Reshaping a nanobody against a halobacterial DUF7344 protein

The target is a DUF7344 domain-containing protein from Halobacteria, and the sequence used here may be just one domain of it: MKELQKISLSLNDSFEALSNSRRRRVILLISRSKEPIPASDLAREIAANENQIDPNQVTGKQRSRVYIALIQSHLGLLDGLGVVEFDERAKLVAETDNTQPLANYIELLRRNCNVERGGT

The binder is a nanobody of 114 residues, which starts as: QVQLQESGGGLVQAGGSLRLSCAASGSTSGIDSWGWYRQAPGKQREFVAISGYSLTHYAGSVKGRFTISRDNAKNTVYLQMNSLEPEDTAVYYCNVLREDRQYWGQGTQVTVSA

Co-folded model of the target and the binder:
Amino acid sequence: MKELQKISLSLNDSFEALSNSRRRRVILLISRSKEPIPASDLAREIAANENQIDPNQVTGKQRSRVYIALIQSHLGLLDGLGVVEFDERAKLVAETDNTQPLANYIELLRRNCNVERGGT
Amino acid sequence: QVQLQESGGGLVQAGGSLRLSCAASGSTSGIDSWGWYRQAPGKQREFVAISGYSLTHYAGSVKGRFTISRDNAKNTVYLQMNSLEPEDTAVYYCNVLREDRQYWGQGTQVTVSA
Repeated sequence: MKELQKISLSLNDSFEALSNSRRRRVILLISRSKEPIPASDLAREIAANENQIDPNQVTGKQRSRVYIALIQSHLGLLDGLGVVEFDERAKLVAETDNTQPLANYIELLRRNCNVERGGT
Repeated sequence: QVQLQESGGGLVQAGGSLRLSCAASGSTSGIDSWGWYRQAPGKQREFVAISGYSLTHYAGSVKGRFTISRDNAKNTVYLQMNSLEPEDTAVYYCNVLREDRQYWGQGTQVTVSA
């Protein structure tokens, strides 16, 4: 029997992590990267996705709104749940063992629950 | 502005060790993180290691063999590279994140021969 990678979060904690679109996007972005990502870069990517524009077209105001939400709420929550590691002084976000399994569930759910906006 | 100077690269046989150094000068107060990246010929630059305030993170390919450390009094970061393999051959770049800006060194060559 081979060792399996499992989500170590409770069901409730998993739902809490996944109940917000920005938190889901953070999980997806971190799962696709093998290196820590600055919170400002996460904010730019999320703002680009929300406004359906290229990241290099994101305005300072669009990025700042997302950045504030990430710093004040979402990254601390995801870190506290063990979904990502957040170094709040360095403003860096890194993956944990829970990041990829949750990203996989997001992709599965999007295929079966995508009724508000077209996801890819 | 931050200026970065790498040193310590060279030629080493497989299984050997090297220690890279990167000294920062200029406006070095407020550095958020120190990092090492590498680029092999014909490949994209890849992450190796990073040290923030509480976070230390390594690429999976180097975990257990490489150690990032720093000497704040000297504004210097190190990369101790043990159990080197030919696949570690690359130009190694120092990176600093300060006030949402990234600064890069010129790179130092590491070559690992069989």

The target site includes loop residues (Lys34, Glu35, Pro36, Pro38, Arg89, Ala90), strand residues (Glu85, Asp87, Leu92, Ala94) and helix residues (Ser40, Asp41, Tyr67). Numbering runs sequentially along each chain, with no antibody scheme. Every structure here is a prediction, and every verdict on binding is drawn from those predictions without any measurement.

At the start, the nanobody's framework Tyr37 hydrogen-bonds to the target's Glu35, and framework Phe47 lies against Glu35 and Pro36. Of its three binding loops, CDR1 touches the target's Ala90, CDR2 stretches from Pro36 across the strands, and CDR3 rests Leu97 on Pro38. Each step makes replacements in the incumbent, the best nanobody so far, and is judged against it.

What happens with Ile50→Glu in CDR2? Predicted affinity decreases sharply, and the starting design stays. Ile50 packs against the target's Pro36 and Leu92, whereas the glutamate variant has no reliable docked position. A charge on this nonpolar patch would probably give up its surrounding water and get little in return.

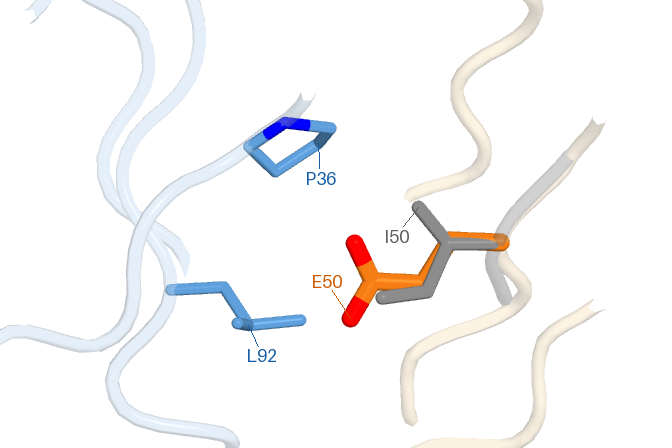
Ile50→Glu is overlaid on the earlier design's pose near the target's Pro36 and Leu92, with the old side chain gray, the new one orange and target residues blue. In every panel, a dashed line is a polar contact in that particular model; only those that persist from model to model count as bonds in the text.

How does Leu55→Met, also in CDR2, fare? It is predicted to be harmless but no real gain, so it is not kept. Leu55 lies against the target's Glu85, Asp87 and Ala94 and makes a backbone hydrogen bond to Asp87. Flexible methionine preserves all this and also reaches Pro36, Leu92 and Val93. Touching more residues does not necessarily improve a design.

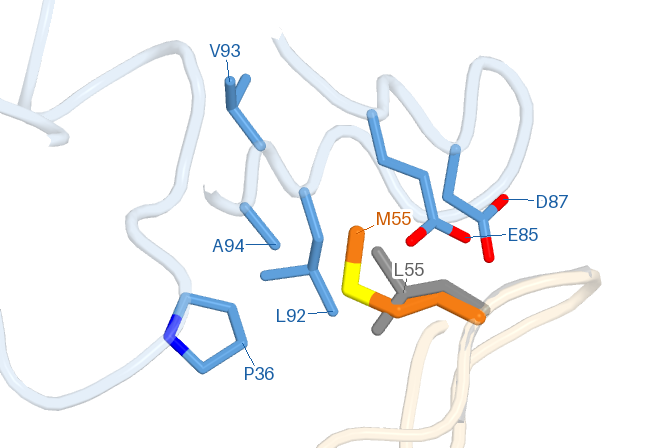
Leu55→Met is shown with the target's Pro36, Glu85, Asp87, Leu92, Val93 and Ala94.

What does Asp32→Thr do in CDR1? The calculation favors it, and the variant becomes the incumbent. Both side chains rest on the target's Ala90, while elsewhere the nanobody's Leu97 loses touch with Pro38, so the contacts do not explain the gain. Uncharged threonine, with its methyl group, may simply suit an alanine neighbor better.

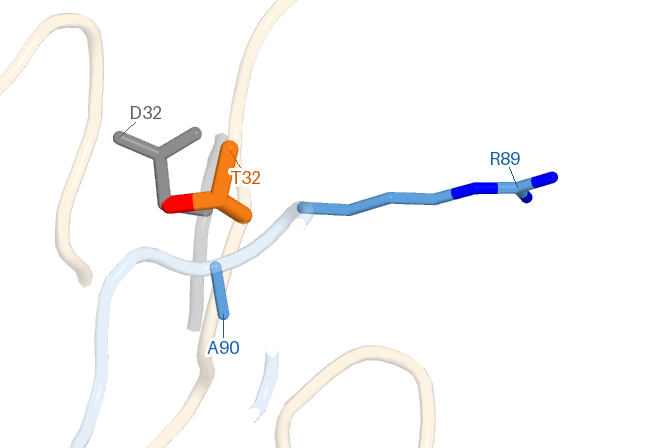
Asp32→Thr is shown beside the target's Arg89 and Ala90.

What follows from Gly52→Tyr in CDR2? The nanobody is far less likely to bind, by the model, and the replacement is dropped. Gly52 only grazes the target's Asp87 and Ala90, and with tyrosine no dependable complex emerges. The ring may not fit where the loop runs so close to the target, or the loop may need glycine's backbone freedom.

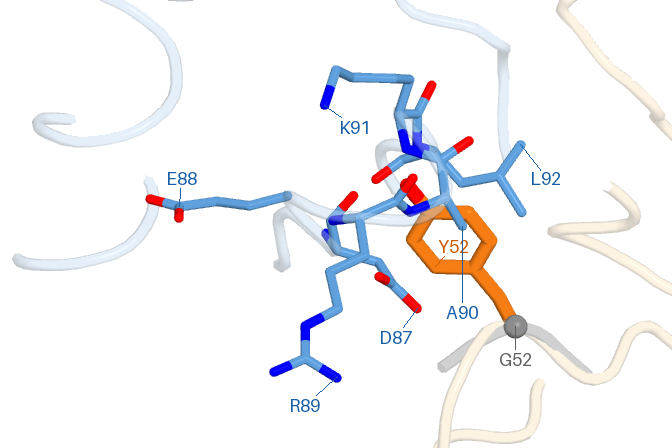
Gly52→Tyr is overlaid on the earlier design's pose beside the target's Asp87 to Leu92.

How do Ser33→Thr in CDR1 and Tyr53→Gly in CDR2 work together? The pair is predicted to be very harmful and is discarded. In the incumbent, Ser33 brushes the target's Leu92, while Tyr53 covers Arg89 and Ala90 and makes a backbone hydrogen bond to Asp87. The variant cannot be placed with confidence. Losing the ring's packing surface is a plausible cause, but the threonine could also contribute.

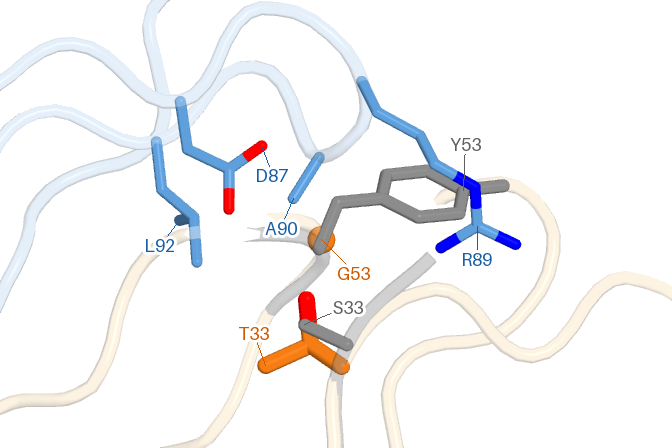
Tyr53→Gly and Ser33→Thr are shown with the target's Asp87, Arg89, Ala90 and Leu92.

And Gly52→Ser with Tyr53→Val? The calculation strongly disfavors them, leaving the incumbent in place. The old residues sit against the target's loop from Asp87 to Ala90, and the new ones yield no trustworthy pose. Serine adds a side chain where there was none, and valine offers less surface than tyrosine. Either could be responsible.

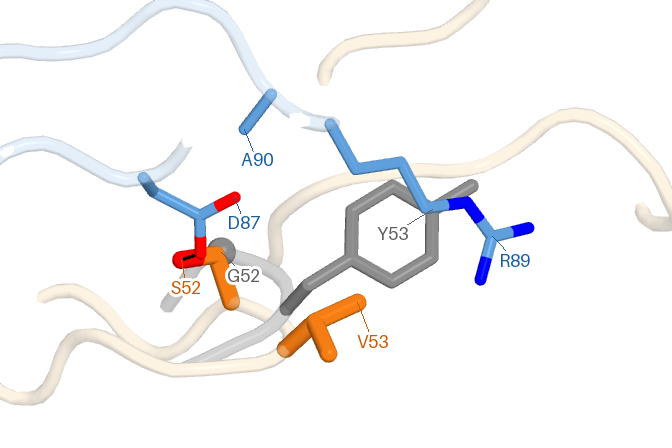
Tyr53→Val and Gly52→Ser are shown near the target's Asp87, Arg89 and Ala90.

What comes of Ser33→Asn? Predicted affinity is essentially unchanged, and serine stays. Asparagine packs on the target's Leu92, which serine hardly reaches, and the nanobody's Leu97 returns to Pro38. There seems to be room for a somewhat larger side chain, though a polar amide may gain little from a leucine.

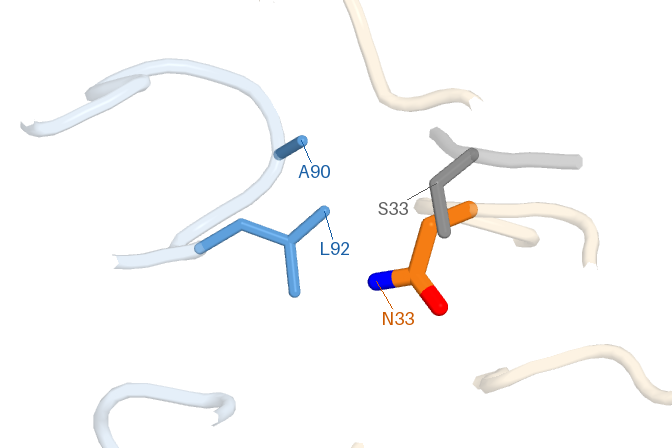
Ser33→Asn is shown next to the target's Ala90 and Leu92.

How does the nanobody respond to Thr32→Asp together with His57→Tyr in CDR2? It is less likely to bind, by the model, and neither is kept. Thr32 rests on the target's Ala90 and His57 on Pro36 and Ala94, but the variant's placement is uncertain. Restoring aspartate undoes an earlier gain. The starting design docks with that aspartate, however, so the uncertain pose points to the bulkier tyrosine.

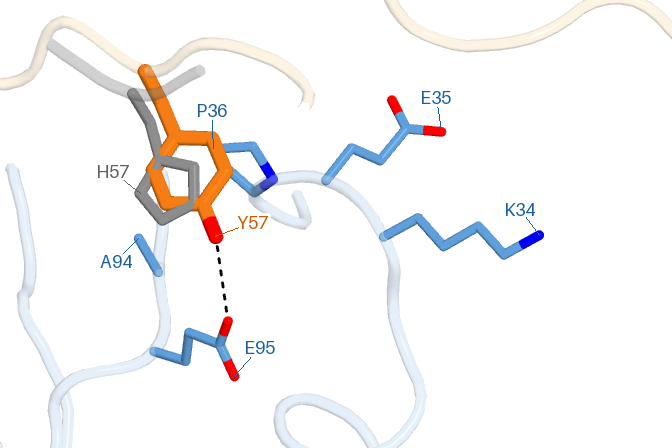
His57→Tyr is shown among the target's Lys34, Glu35, Pro36, Ala94 and Glu95.

What about Ile50→Leu combined with Gly52→Tyr? Predicted affinity decreases steeply, and the incumbent stands. With no convincing complex, neither the packing of residue 50 on the target's Pro36 and Leu92 nor the close approach of residue 52 can be confirmed. Tyr52 alone already has this effect, so the step says little about leucine.

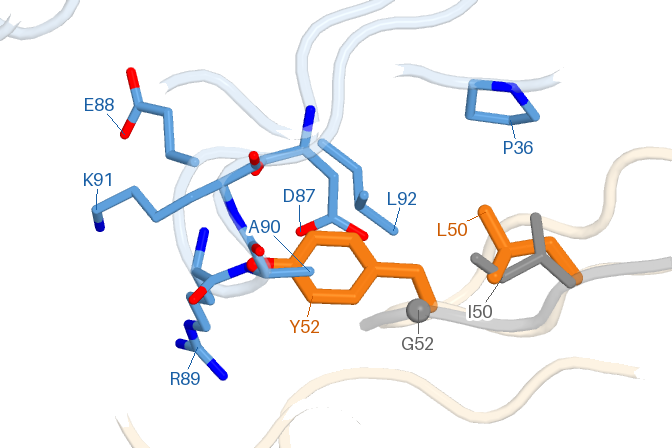
Gly52→Tyr and Ile50→Leu are overlaid on the earlier design's pose near the target's Pro36 and Asp87 to Leu92.

What is the effect of Ser54→Val with Leu55→Val in CDR2? They are heavily disfavored by the calculation and set aside. Both original residues make backbone hydrogen bonds to the target's Asp87, and Leu55 also packs on Glu85, Asp87 and Ala94. The variant finds no settled position. Valine branches close to the backbone and might distort this stretch of loop, though the two effects cannot be separated.

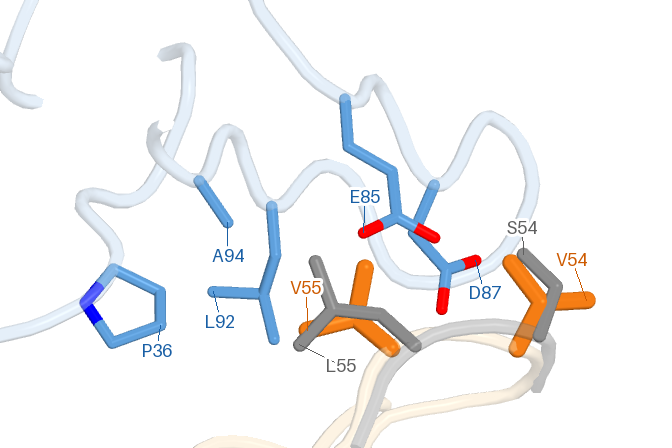
Leu55→Val and Ser54→Val are shown with the target's Pro36, Glu85, Asp87, Leu92 and Ala94.

Where do His57→Val and, in CDR3, Asp100→Asn lead? Together they are predicted to be helpful, and both enter the incumbent. Valine keeps histidine's contact with the target's Pro36 but gives up Ala94. Asn100 settles against the target's Ser40, whereas Asp100 has no consistent partner. A compact nonpolar group suits proline, and removing a negative charge may ease the approach to the target's Asp41, but neither replacement can take the credit alone.

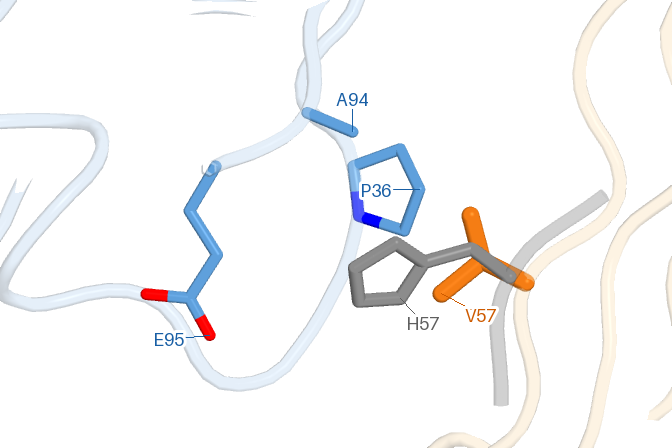
His57→Val is shown near the target's Pro36, Ala94 and Glu95.

What does Gln102→Lys do in CDR3? Predicted affinity increases, and the lysine is carried forward. Glutamine only skims the target's Asp41, while lysine forms a salt bridge with it. This pairing of opposite charges is the likely source of the gain.

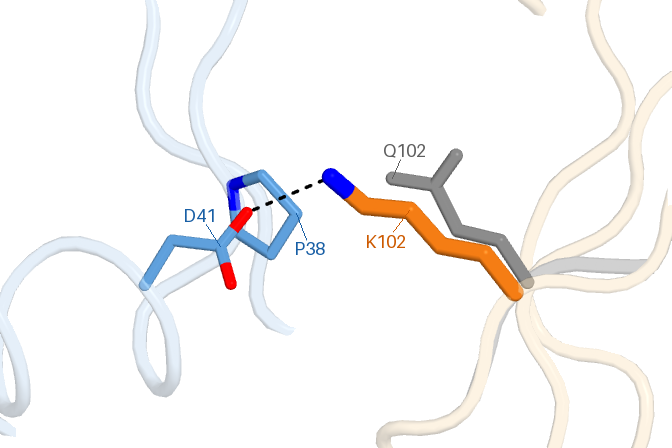
Gln102→Lys is shown with the target's Pro38 and Asp41.

How does Gly30→Asn in CDR1 turn out? The calculation is about indifferent to it, and glycine remains. Neither residue makes a lasting contact with the target, so the added amide apparently has nothing to engage.

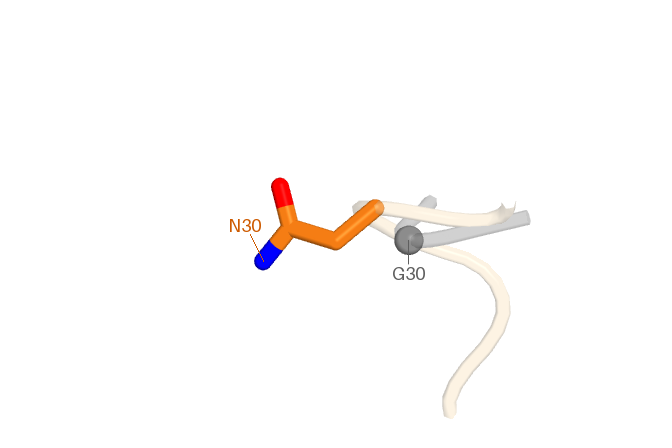
Gly30→Asn is shown with no target residue close enough to draw.

What happens when Gly52→Lys accompanies Tyr53→Phe? The variant is much less likely to bind, by the model, and is rejected. In the incumbent, Gly52 lightly touches the target's Asp87, Ala90 and Leu92. Tyr53 packs on Arg89 and now hydrogen-bonds to it, alongside its backbone bond to Asp87. No credible pose survives the change. Phenylalanine lacks the hydroxyl, but the long lysine could be enough by itself, given how tyrosine fares at position 52.

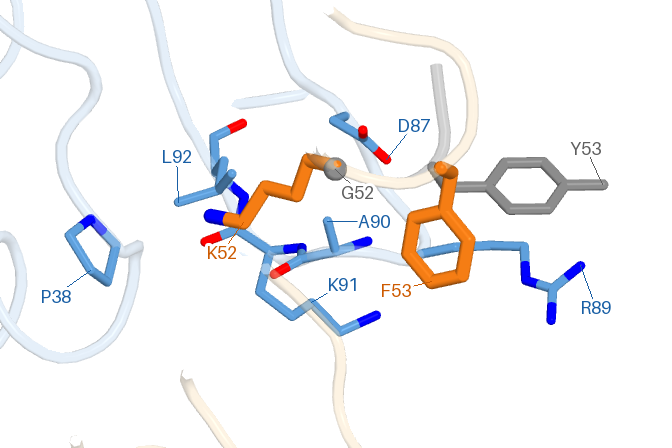
Gly52→Lys and Tyr53→Phe are overlaid on the earlier design's pose near the target's Pro38, Asp87, Arg89, Ala90, Lys91 and Leu92.

What is the result of Ile50→Asn? It is predicted to be harmful, so isoleucine stays. Asparagine still touches the target's Pro36 but loses Leu92. As with glutamate, a polar group seems ill suited to this hydrophobic patch, although the neutral one at least leaves a defined complex.

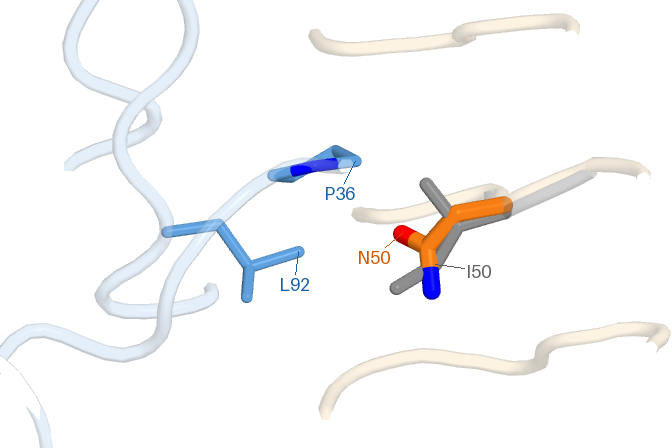
Ile50→Asn is shown beside the target's Pro36 and Leu92.

How does Leu55→Tyr fare? The calculation disfavors it by a wide margin, and it is not adopted. Leucine's fit against the target's Glu85, Asp87 and Ala94 gives way to an uncertain pose. Since methionine is tolerated here, the difficulty is probably tyrosine's broad, rigid ring.

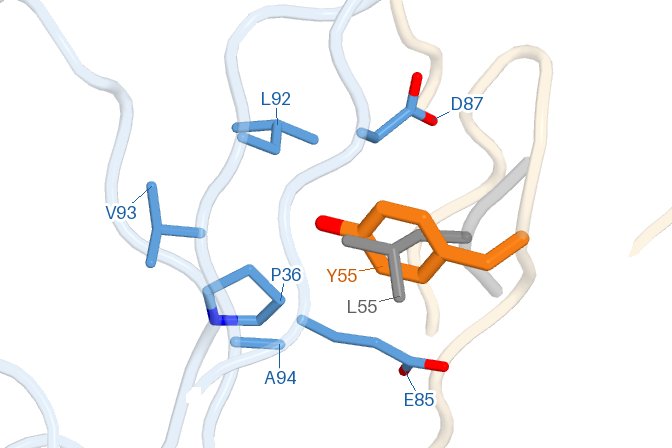
Leu55→Tyr is shown with the target's Pro36, Glu85, Asp87, Leu92, Val93 and Ala94.

What does Lys102→Asn bring? Predicted affinity decreases, and the incumbent keeps its lysine. The salt bridge to the target's Asp41 disappears, and the short, neutral asparagine finds no steady partner. With both glutamine and asparagine behind lysine, positive charge and reach appear to be what count here.

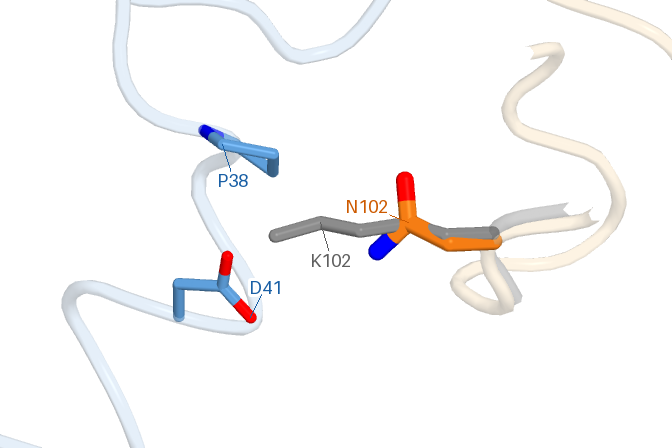
Lys102→Asn is shown near the target's Pro38 and Asp41.

What comes of Ile50→Leu with Ser54→Asn? The pair is disfavored by the calculation and left out. Leucine keeps the target's Pro36 but misses Leu92. Asn54 retains the backbone bond to Asp87 but loses the additional hydrogen bond that Ser54 makes to it in the incumbent. Farther away, the nanobody's Lys102 loses its salt bridge with Asp41. The binder may have shifted, and the cost cannot be assigned to either replacement.

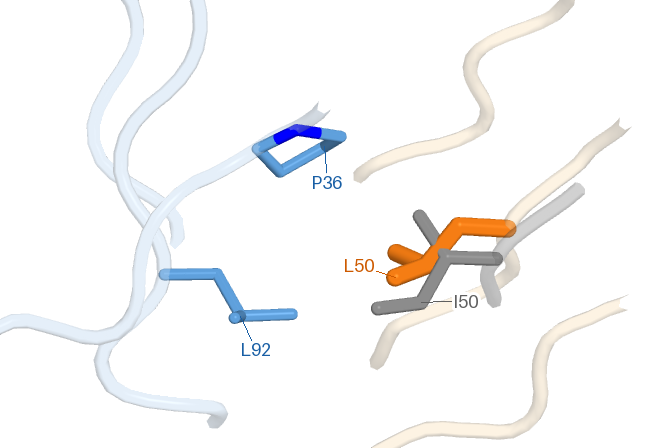
Ile50→Leu is shown against the target's Pro36 and Leu92.

What does Tyr53→Arg do? It is predicted to be severely harmful, and tyrosine is retained. Tyr53 packs on and hydrogen-bonds to the target's Arg89, with its backbone bonded to Asp87, while the arginine variant has no reliable pose. Exchanging an aromatic partner for a second positive charge probably introduces repulsion as well as losing packing.

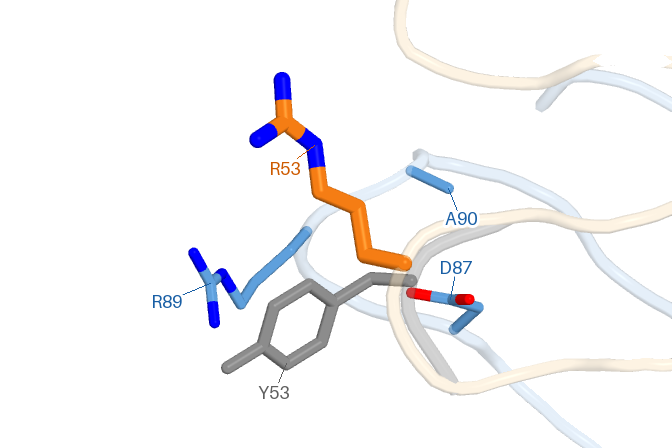
Tyr53→Arg is shown with the target's Asp87, Arg89 and Ala90.

The best design overall carries Asp32→Thr, His57→Val, Asp100→Asn and Gln102→Lys. It is far more likely to bind than the starting nanobody, by the model, although its predicted interface is only moderately confident. Its sequence is: QVQLQESGGGLVQAGGSLRLSCAASGSTSGITSWGWYRQAPGKQREFVAISGYSLTVYAGSVKGRFTISRDNAKNTVYLQMNSLEPEDTAVYYCNVLRENRKYWGQGTQVTVSA

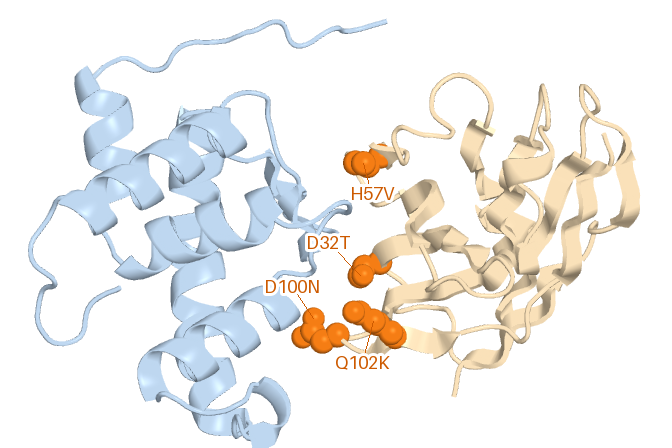
The whole final complex is shown with the target pale blue, the binder pale orange and the side chains that differ from the start as orange spheres.

The predictions favor a binder that keeps the core of CDR2 intact. Ile50 supplies a hydrophobic side chain spanning the target's Pro36 and Leu92, and Gly52 lets the loop lie close. Tyr53 sets an aromatic ring against Arg89. The backbone of binder residues 53 to 55 hydrogen-bonds to Asp87, with Ser54 adding a further bond, and position 55 accepts leucine or methionine. Framework Tyr37 and Phe47 cover the target's Glu35 and Pro36, and Leu97 rests on Pro38, but these binder positions are never varied.

The predicted gains lie around that core: uncharged threonine at 32 against the target's Ala90, lysine at 102 paired with Asp41, and, as a pair, valine at 57 on Pro36 with asparagine at 100 on Ser40. The calculations argue against polar or charged residues at binder position 50, bulk at 52, arginine at 53, tyrosine at 55 and a neutral amide at 102. Every variant that replaces Gly52 or Tyr53 fares far worse in the model, though most of those carry a second replacement too.